Engineer: The target is a tyrosine-type recombinase/integrase from an unclassified Acaryochloris, possibly just one domain: MSRFSQTSDIPPVRLIEFGKEKSEPSPVPVKPAVVNLRSQRIEQFLTLKNLAANTRRNYERHLRQFSLWVNKDWHQITINDLKRYKTYLESGRQLKQGSVGAVLTALKSFFTWLEKAGYIEDNPGAAISIPVTP

The starting design is a 94-residue minibinder: NKKEKKLKKDIKKLLEKYPDDNILMFHIFDVASDISYGDPPEKIIKKYKISKSVYQFIYELYQEFIEEFPKPDPDDMRNFLKFTINQMKAFVKQ

Where do they meet?

Analyst: The binder's second helix lies across an arginine-rich helical face, including target R57, R61, Q65, Y88 and R93. Its fifth helix reaches target R38 and L68. All structures and outcomes here are computed, with no experiment behind them. Each mutant is compared with the reference, the best design so far, and only improvements carry forward.

Engineer: Which binds more strongly, binder F29->L or the reference?

Analyst: The reference is predicted to. F29, in helix 2, rests against target R61, R64 and Q65. Leucine keeps only Q65, and the pose shifts. The broader ring probably covers those long side chains better.

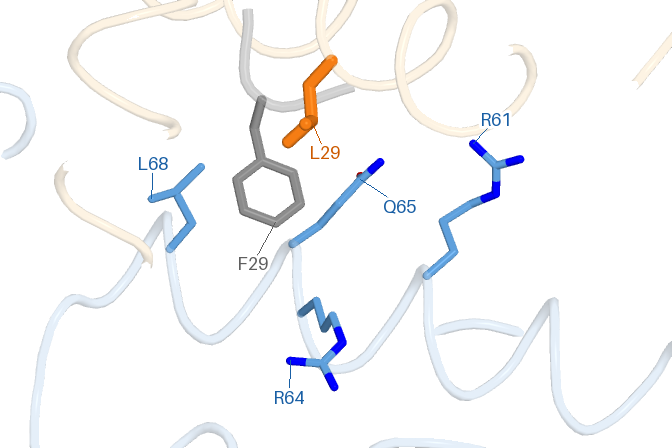
F29->L near target R61, R64, Q65 and L68, with the old side chain gray, the new one orange and target residues blue. These views use one predicted model apiece and draw its polar contacts as dashes; the text counts only contacts that most of the models share.

Engineer: Is A90->L worth making?

Analyst: Not for binding; no change is expected. A90, in helix 5, only grazes target P11, and leucine finds no lasting partner as the pose shifts.

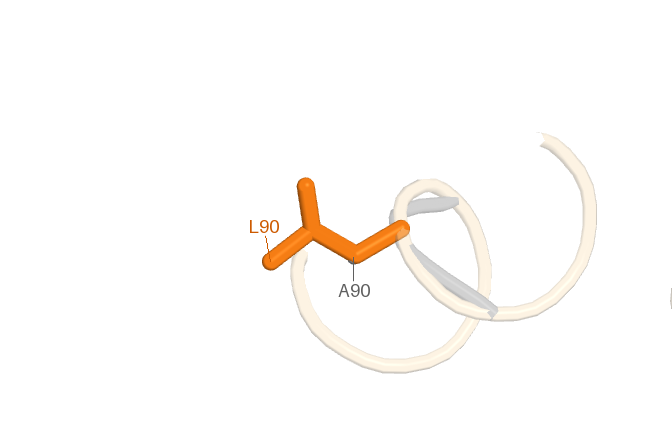
A90->L, with the old binder overlaid on the new pose and no target residue close enough to draw.

Engineer: Should I worry about F83->Y?

Analyst: No, it seems to leave predicted binding alone. F83, in helix 5, has no persistent target contact. Tyrosine leans on target R3 and F4, apparently to little benefit.

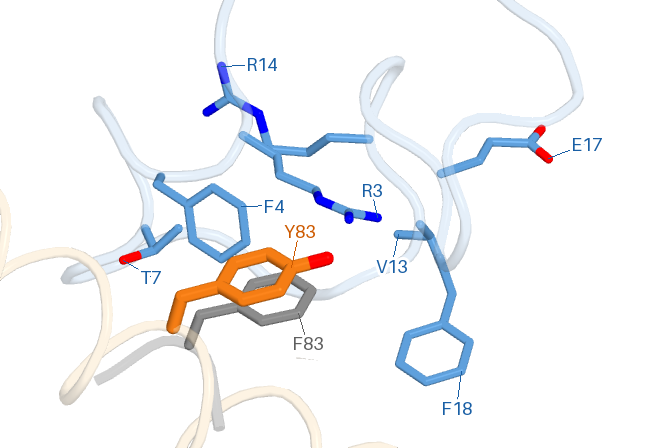
F83->Y near target R3, F4, R14 and F18.

Engineer: How does I23->T with Q87->D rank?

Analyst: The reference binds more strongly in the model. I23, in helix 2, sits against target G92, whereas threonine just brushes Y88 and G92. In helix 5, aspartate gives up Q87's contact with target I10. Either added polarity or lost packing could be responsible, and the mutations aren't separated.

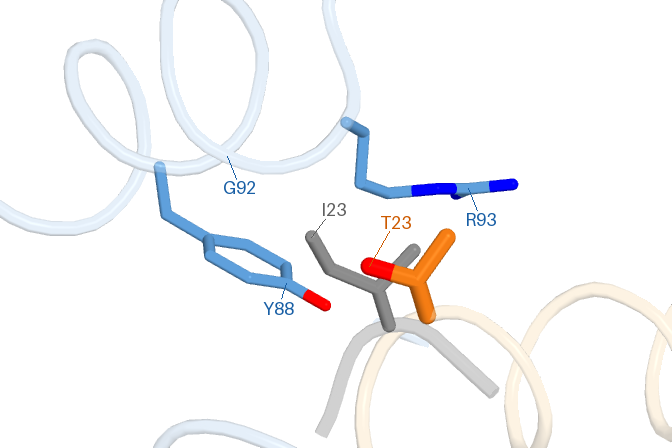
I23->T near target Y88, G92 and R93.

Engineer: Would D30->E pay off?

Analyst: Probably not; predicted binding falls sharply. D30, in helix 2, forms salt bridges with target R61 and R93 and a hydrogen bond with Q65. Glutamate keeps R93 and Q65 but loses R61. The charge is unchanged, so the extra methylene likely misplaces the carboxylate.

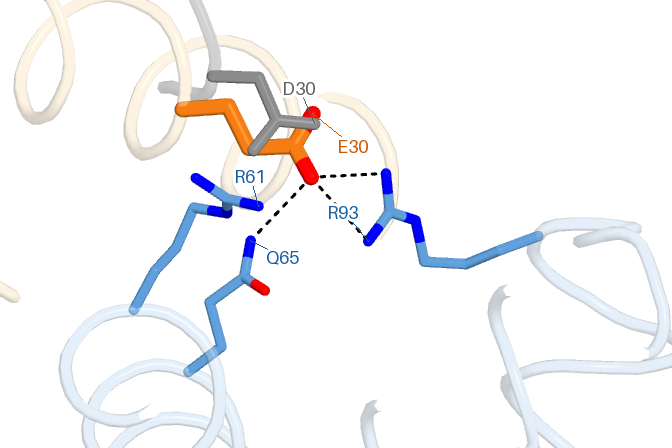
D30->E among target R61, Q65 and R93.

Engineer: Could F57->M with D73->Y do harm?

Analyst: Yes, binding is predicted to worsen. Position 57, in helix 4, has no steady target contact either way. In the loop, Y73 retains D73's contact with target N36 and adds a hydrogen bond to the V34 backbone. But the pose shifts, and binder P74 and R78 lose contacts. Neither mutation can be singled out.

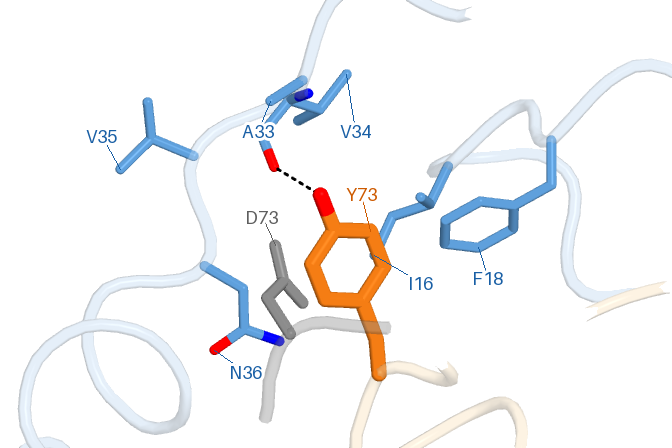
D73->Y near target V34, V35 and N36.

Engineer: Which comes out ahead, P74->E or the reference?

Analyst: The mutant is predicted to be stronger and becomes the reference. P74, in helix 5, lies against target R38. Glutamate instead meets S39 and S67 and forms a salt bridge with R64, plausibly supplying a charge this basic patch favors. Binder D34 also picks up target R61.

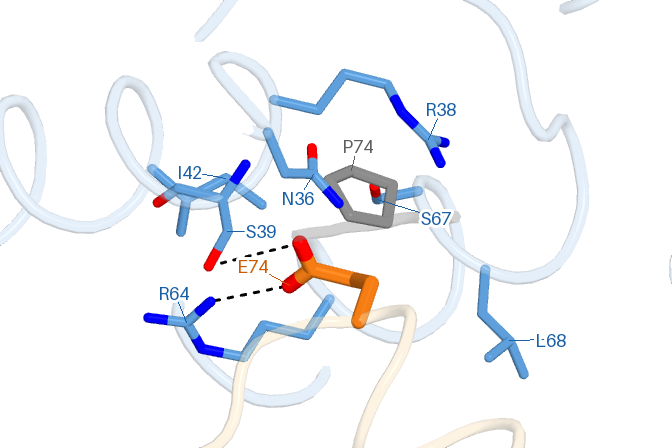
P74->E near target R38, S39, R64 and S67.

Engineer: Is there anything to gain from F26->V?

Analyst: No change in binding is expected. F26, in helix 2, nestles among target Q65, L68, W69 and R93. Valine keeps only R93, the pose shifts, and binder D34 loses target R61. The contacts don't explain why this costs so little.

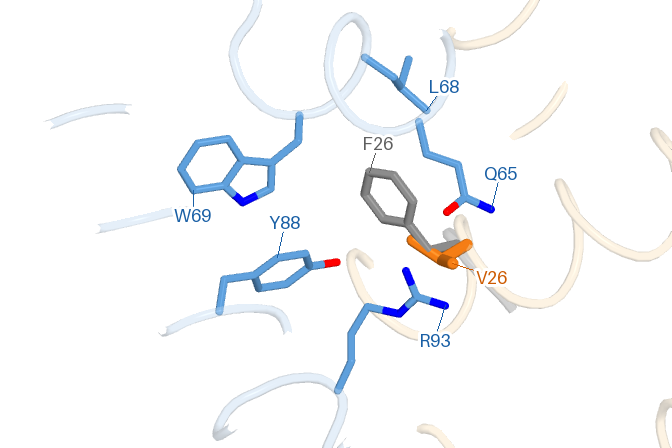
F26->V near target Q65, L68, W69 and R93.

Engineer: Is E64->R with L81->Q a risk?

Analyst: Yes, predicted binding worsens greatly. E64, in helix 4, touches target F4 and pairs with R3; arginine abandons both for L15 as the pose shifts. Position 81, in helix 5, skims target L68 before and after. Charge reversal may hurt, or glutamine may disturb the binder's own packing.

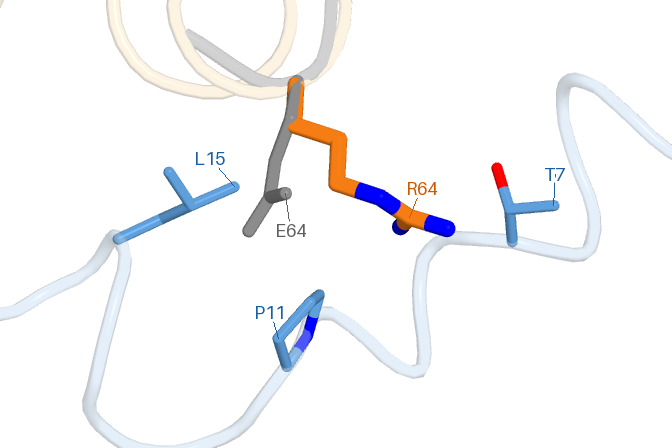
E64->R near target T7, P11 and L15, with the old binder overlaid on the new pose.

Engineer: How does K3->E compare?

Analyst: They look equivalent in the prediction. Neither residue at this helix 1 position holds a target contact, which probably makes its charge unimportant.

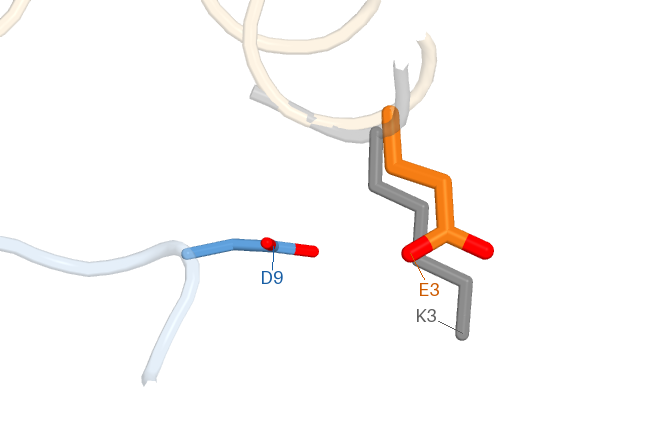
K3->E near target D9, with the old binder overlaid on the new pose.

Engineer: Is E74->S worthwhile?

Analyst: Probably not; binding is predicted to fall. Serine hydrogen-bonds to target S39 and S67 but loses glutamate's salt bridge with R64. Since proline also ranks below glutamate, charge and reach seem to matter here.

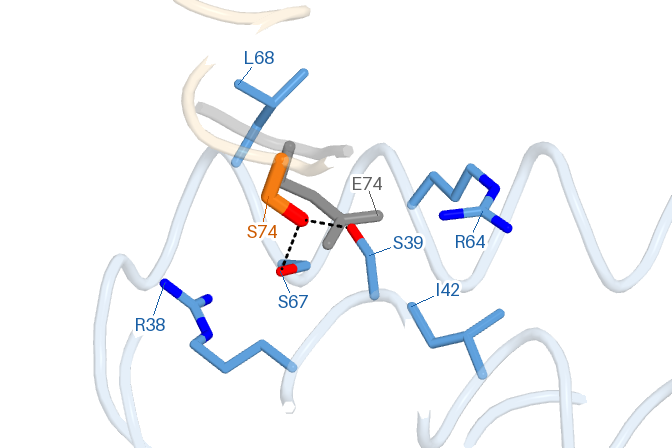
E74->S near target S39, R64 and S67.

Engineer: Might D34->N with L61->V damage binding?

Analyst: Yes, a large loss is predicted. D34, in helix 2, forms salt bridges with target R57 and R61; neutral asparagine only hydrogen-bonds to R57. In helix 4, V61 settles against target F4, which leucine merely grazed, and the pose shifts. Lost charge is a plausible cause, though valine may contribute.

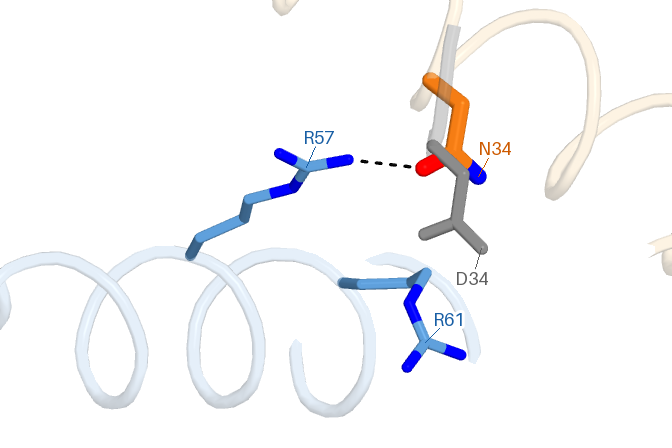
D34->N beside target R57 and R61.

Engineer: Where does F26->Q rank?

Analyst: The reference is predicted to bind far more strongly. Residue 26 now hydrogen-bonds to target Q65 and Y88 but loses L68 and W69. Valine loses those too and is tolerated, so the likelier problem is a polar amide in a partly hydrophobic pocket.

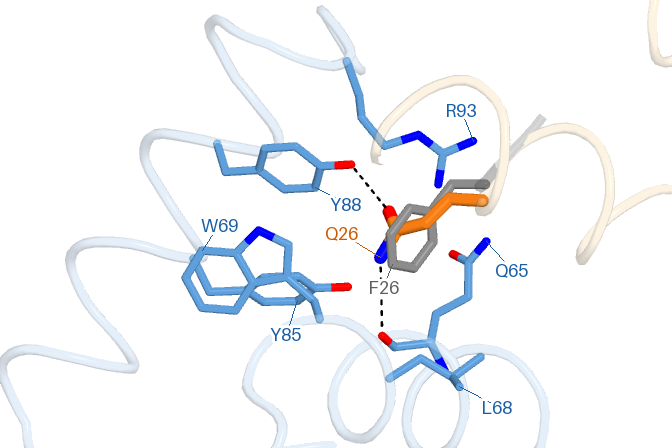
F26->Q among target Q65, L68, W69, Y88 and R93.

Engineer: Does F83->L earn a place?

Analyst: Not for binding; no change is expected. In this reference, F83 touches target R3 and F4. Leucine lets go and the pose shifts, again suggesting these contacts matter little.

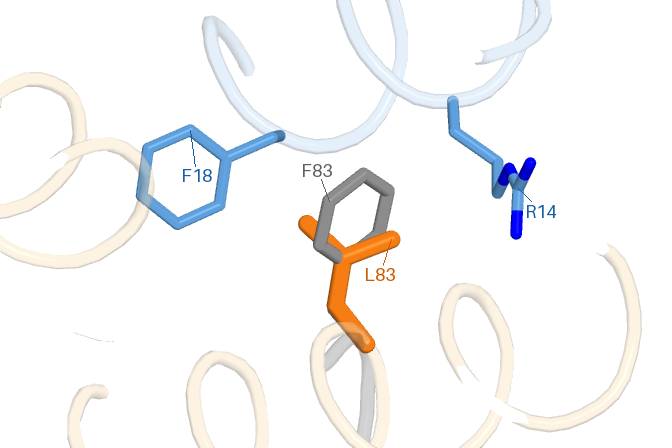
F83->L near target R14 and F18, with the old binder overlaid on the new pose.

Engineer: Any danger in K82->R?

Analyst: No, predicted binding holds level. This helix 5 position stays positive and makes no lasting target contact with either side chain.

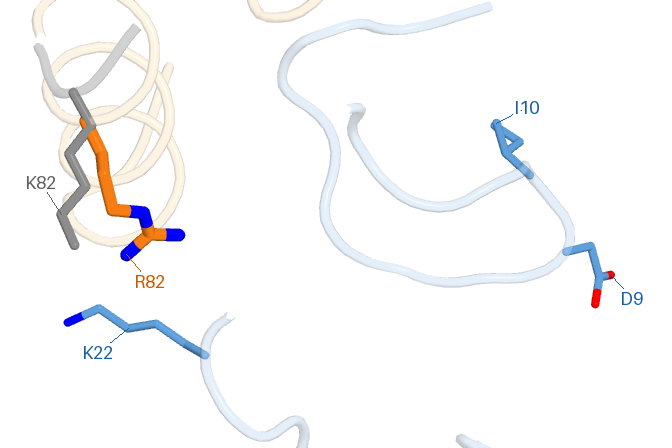
K82->R near target D9, I10 and K22.

Engineer: Which is stronger, I23->V or the reference?

Analyst: The mutant appears stronger in the model and becomes the reference. Valine only brushes target Y88 and G92, less contact than isoleucine makes. However, binder F26 trades target L68 for Y85, and E74 gains a hydrogen bond to S67. A smaller nonpolar residue may let the binder seat better. Threonine has a similar shape, but its mutant also carries Q87->D, so that comparison is inconclusive.

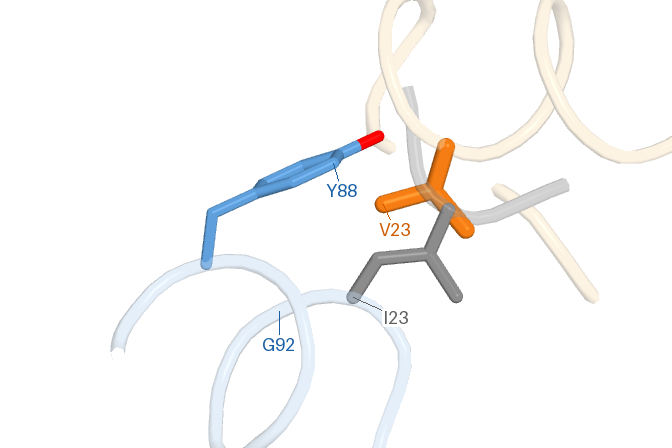
I23->V beside target Y88 and G92.

Engineer: Is S33->D with N79->D worth it?

Analyst: Probably, yes. A gain in binding is predicted, and this becomes the reference. S33, in helix 2, already touches target R61, and aspartate adds a salt bridge. In helix 5, D79 drops asparagine's contacts with target F4 and Q6. The pose shifts, taking binder F29 off target R61 and R64. The new charge pair is an attractive explanation, but neither mutation is tested alone.

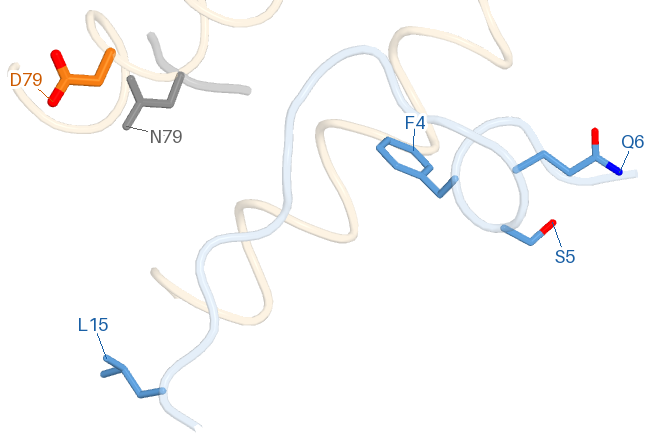
N79->D near target F4, S5, Q6 and L15.

Engineer: Should N22->D with F29->W concern me?

Analyst: No, predicted binding stays about the same. In helix 2, residue 22 loses its backbone hydrogen bond to target Y88, while tryptophan adds R64 to F29's contacts with Q65 and L68. The pose shifts, and gains and losses may cancel.

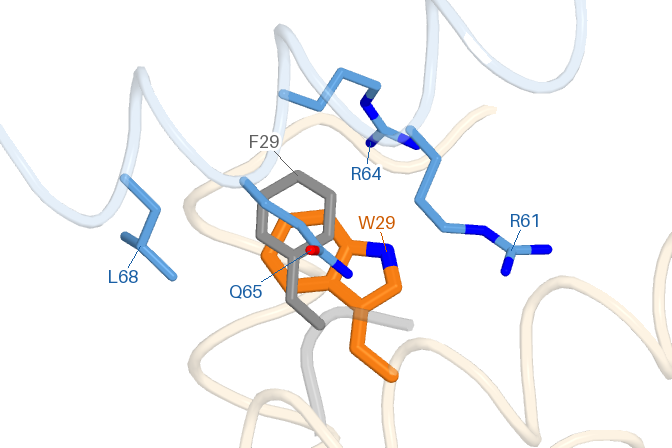
F29->W near target R61, R64, Q65 and L68.

Engineer: Which design is best overall?

Analyst: The one carrying I23->V, S33->D, P74->E and N79->D. It is predicted to bind far better than the start, with a confidently modelled interface: NKKEKKLKKDIKKLLEKYPDDNVLMFHIFDVADDISYGDPPEKIIKKYKISKSVYQFIYELYQEFIEEFPKPDEDDMRDFLKFTINQMKAFVKQ

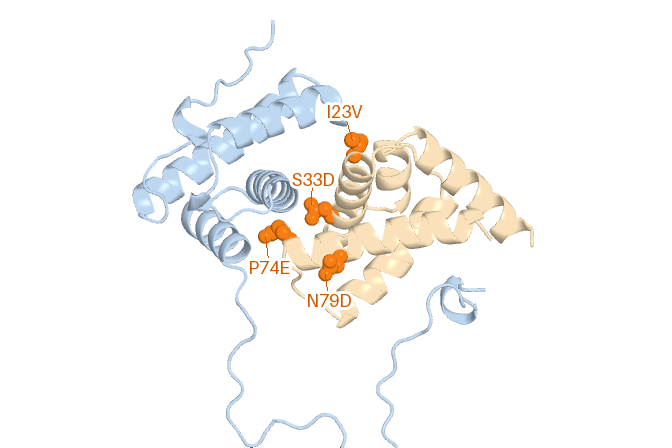
The final complex, with the target pale blue, the binder pale orange and side chains that differ from the start as orange spheres.

Engineer: What does this target want from a binder?

Analyst: The predictions favor well-placed acids facing its arginines. Binder D30 joins target R61 and R93, and needs aspartate's short reach. E74 meets target R64 and outperforms proline and serine. D33 and D34 complete the cluster around target R57 and R61, though their evidence comes from paired mutations.

Around those charges, the predictions favor nonpolar packing: valine at binder 23 by target G92, a hydrophobic residue at 26, and an aromatic at 29 over target Q65. They disfavor glutamate at 30, glutamine at 26 and leucine at 29, and, less certainly, neutralizing D34 or reversing E64. The substitutions tried at binder 3, 82, 83 and 90 offer no predicted gain.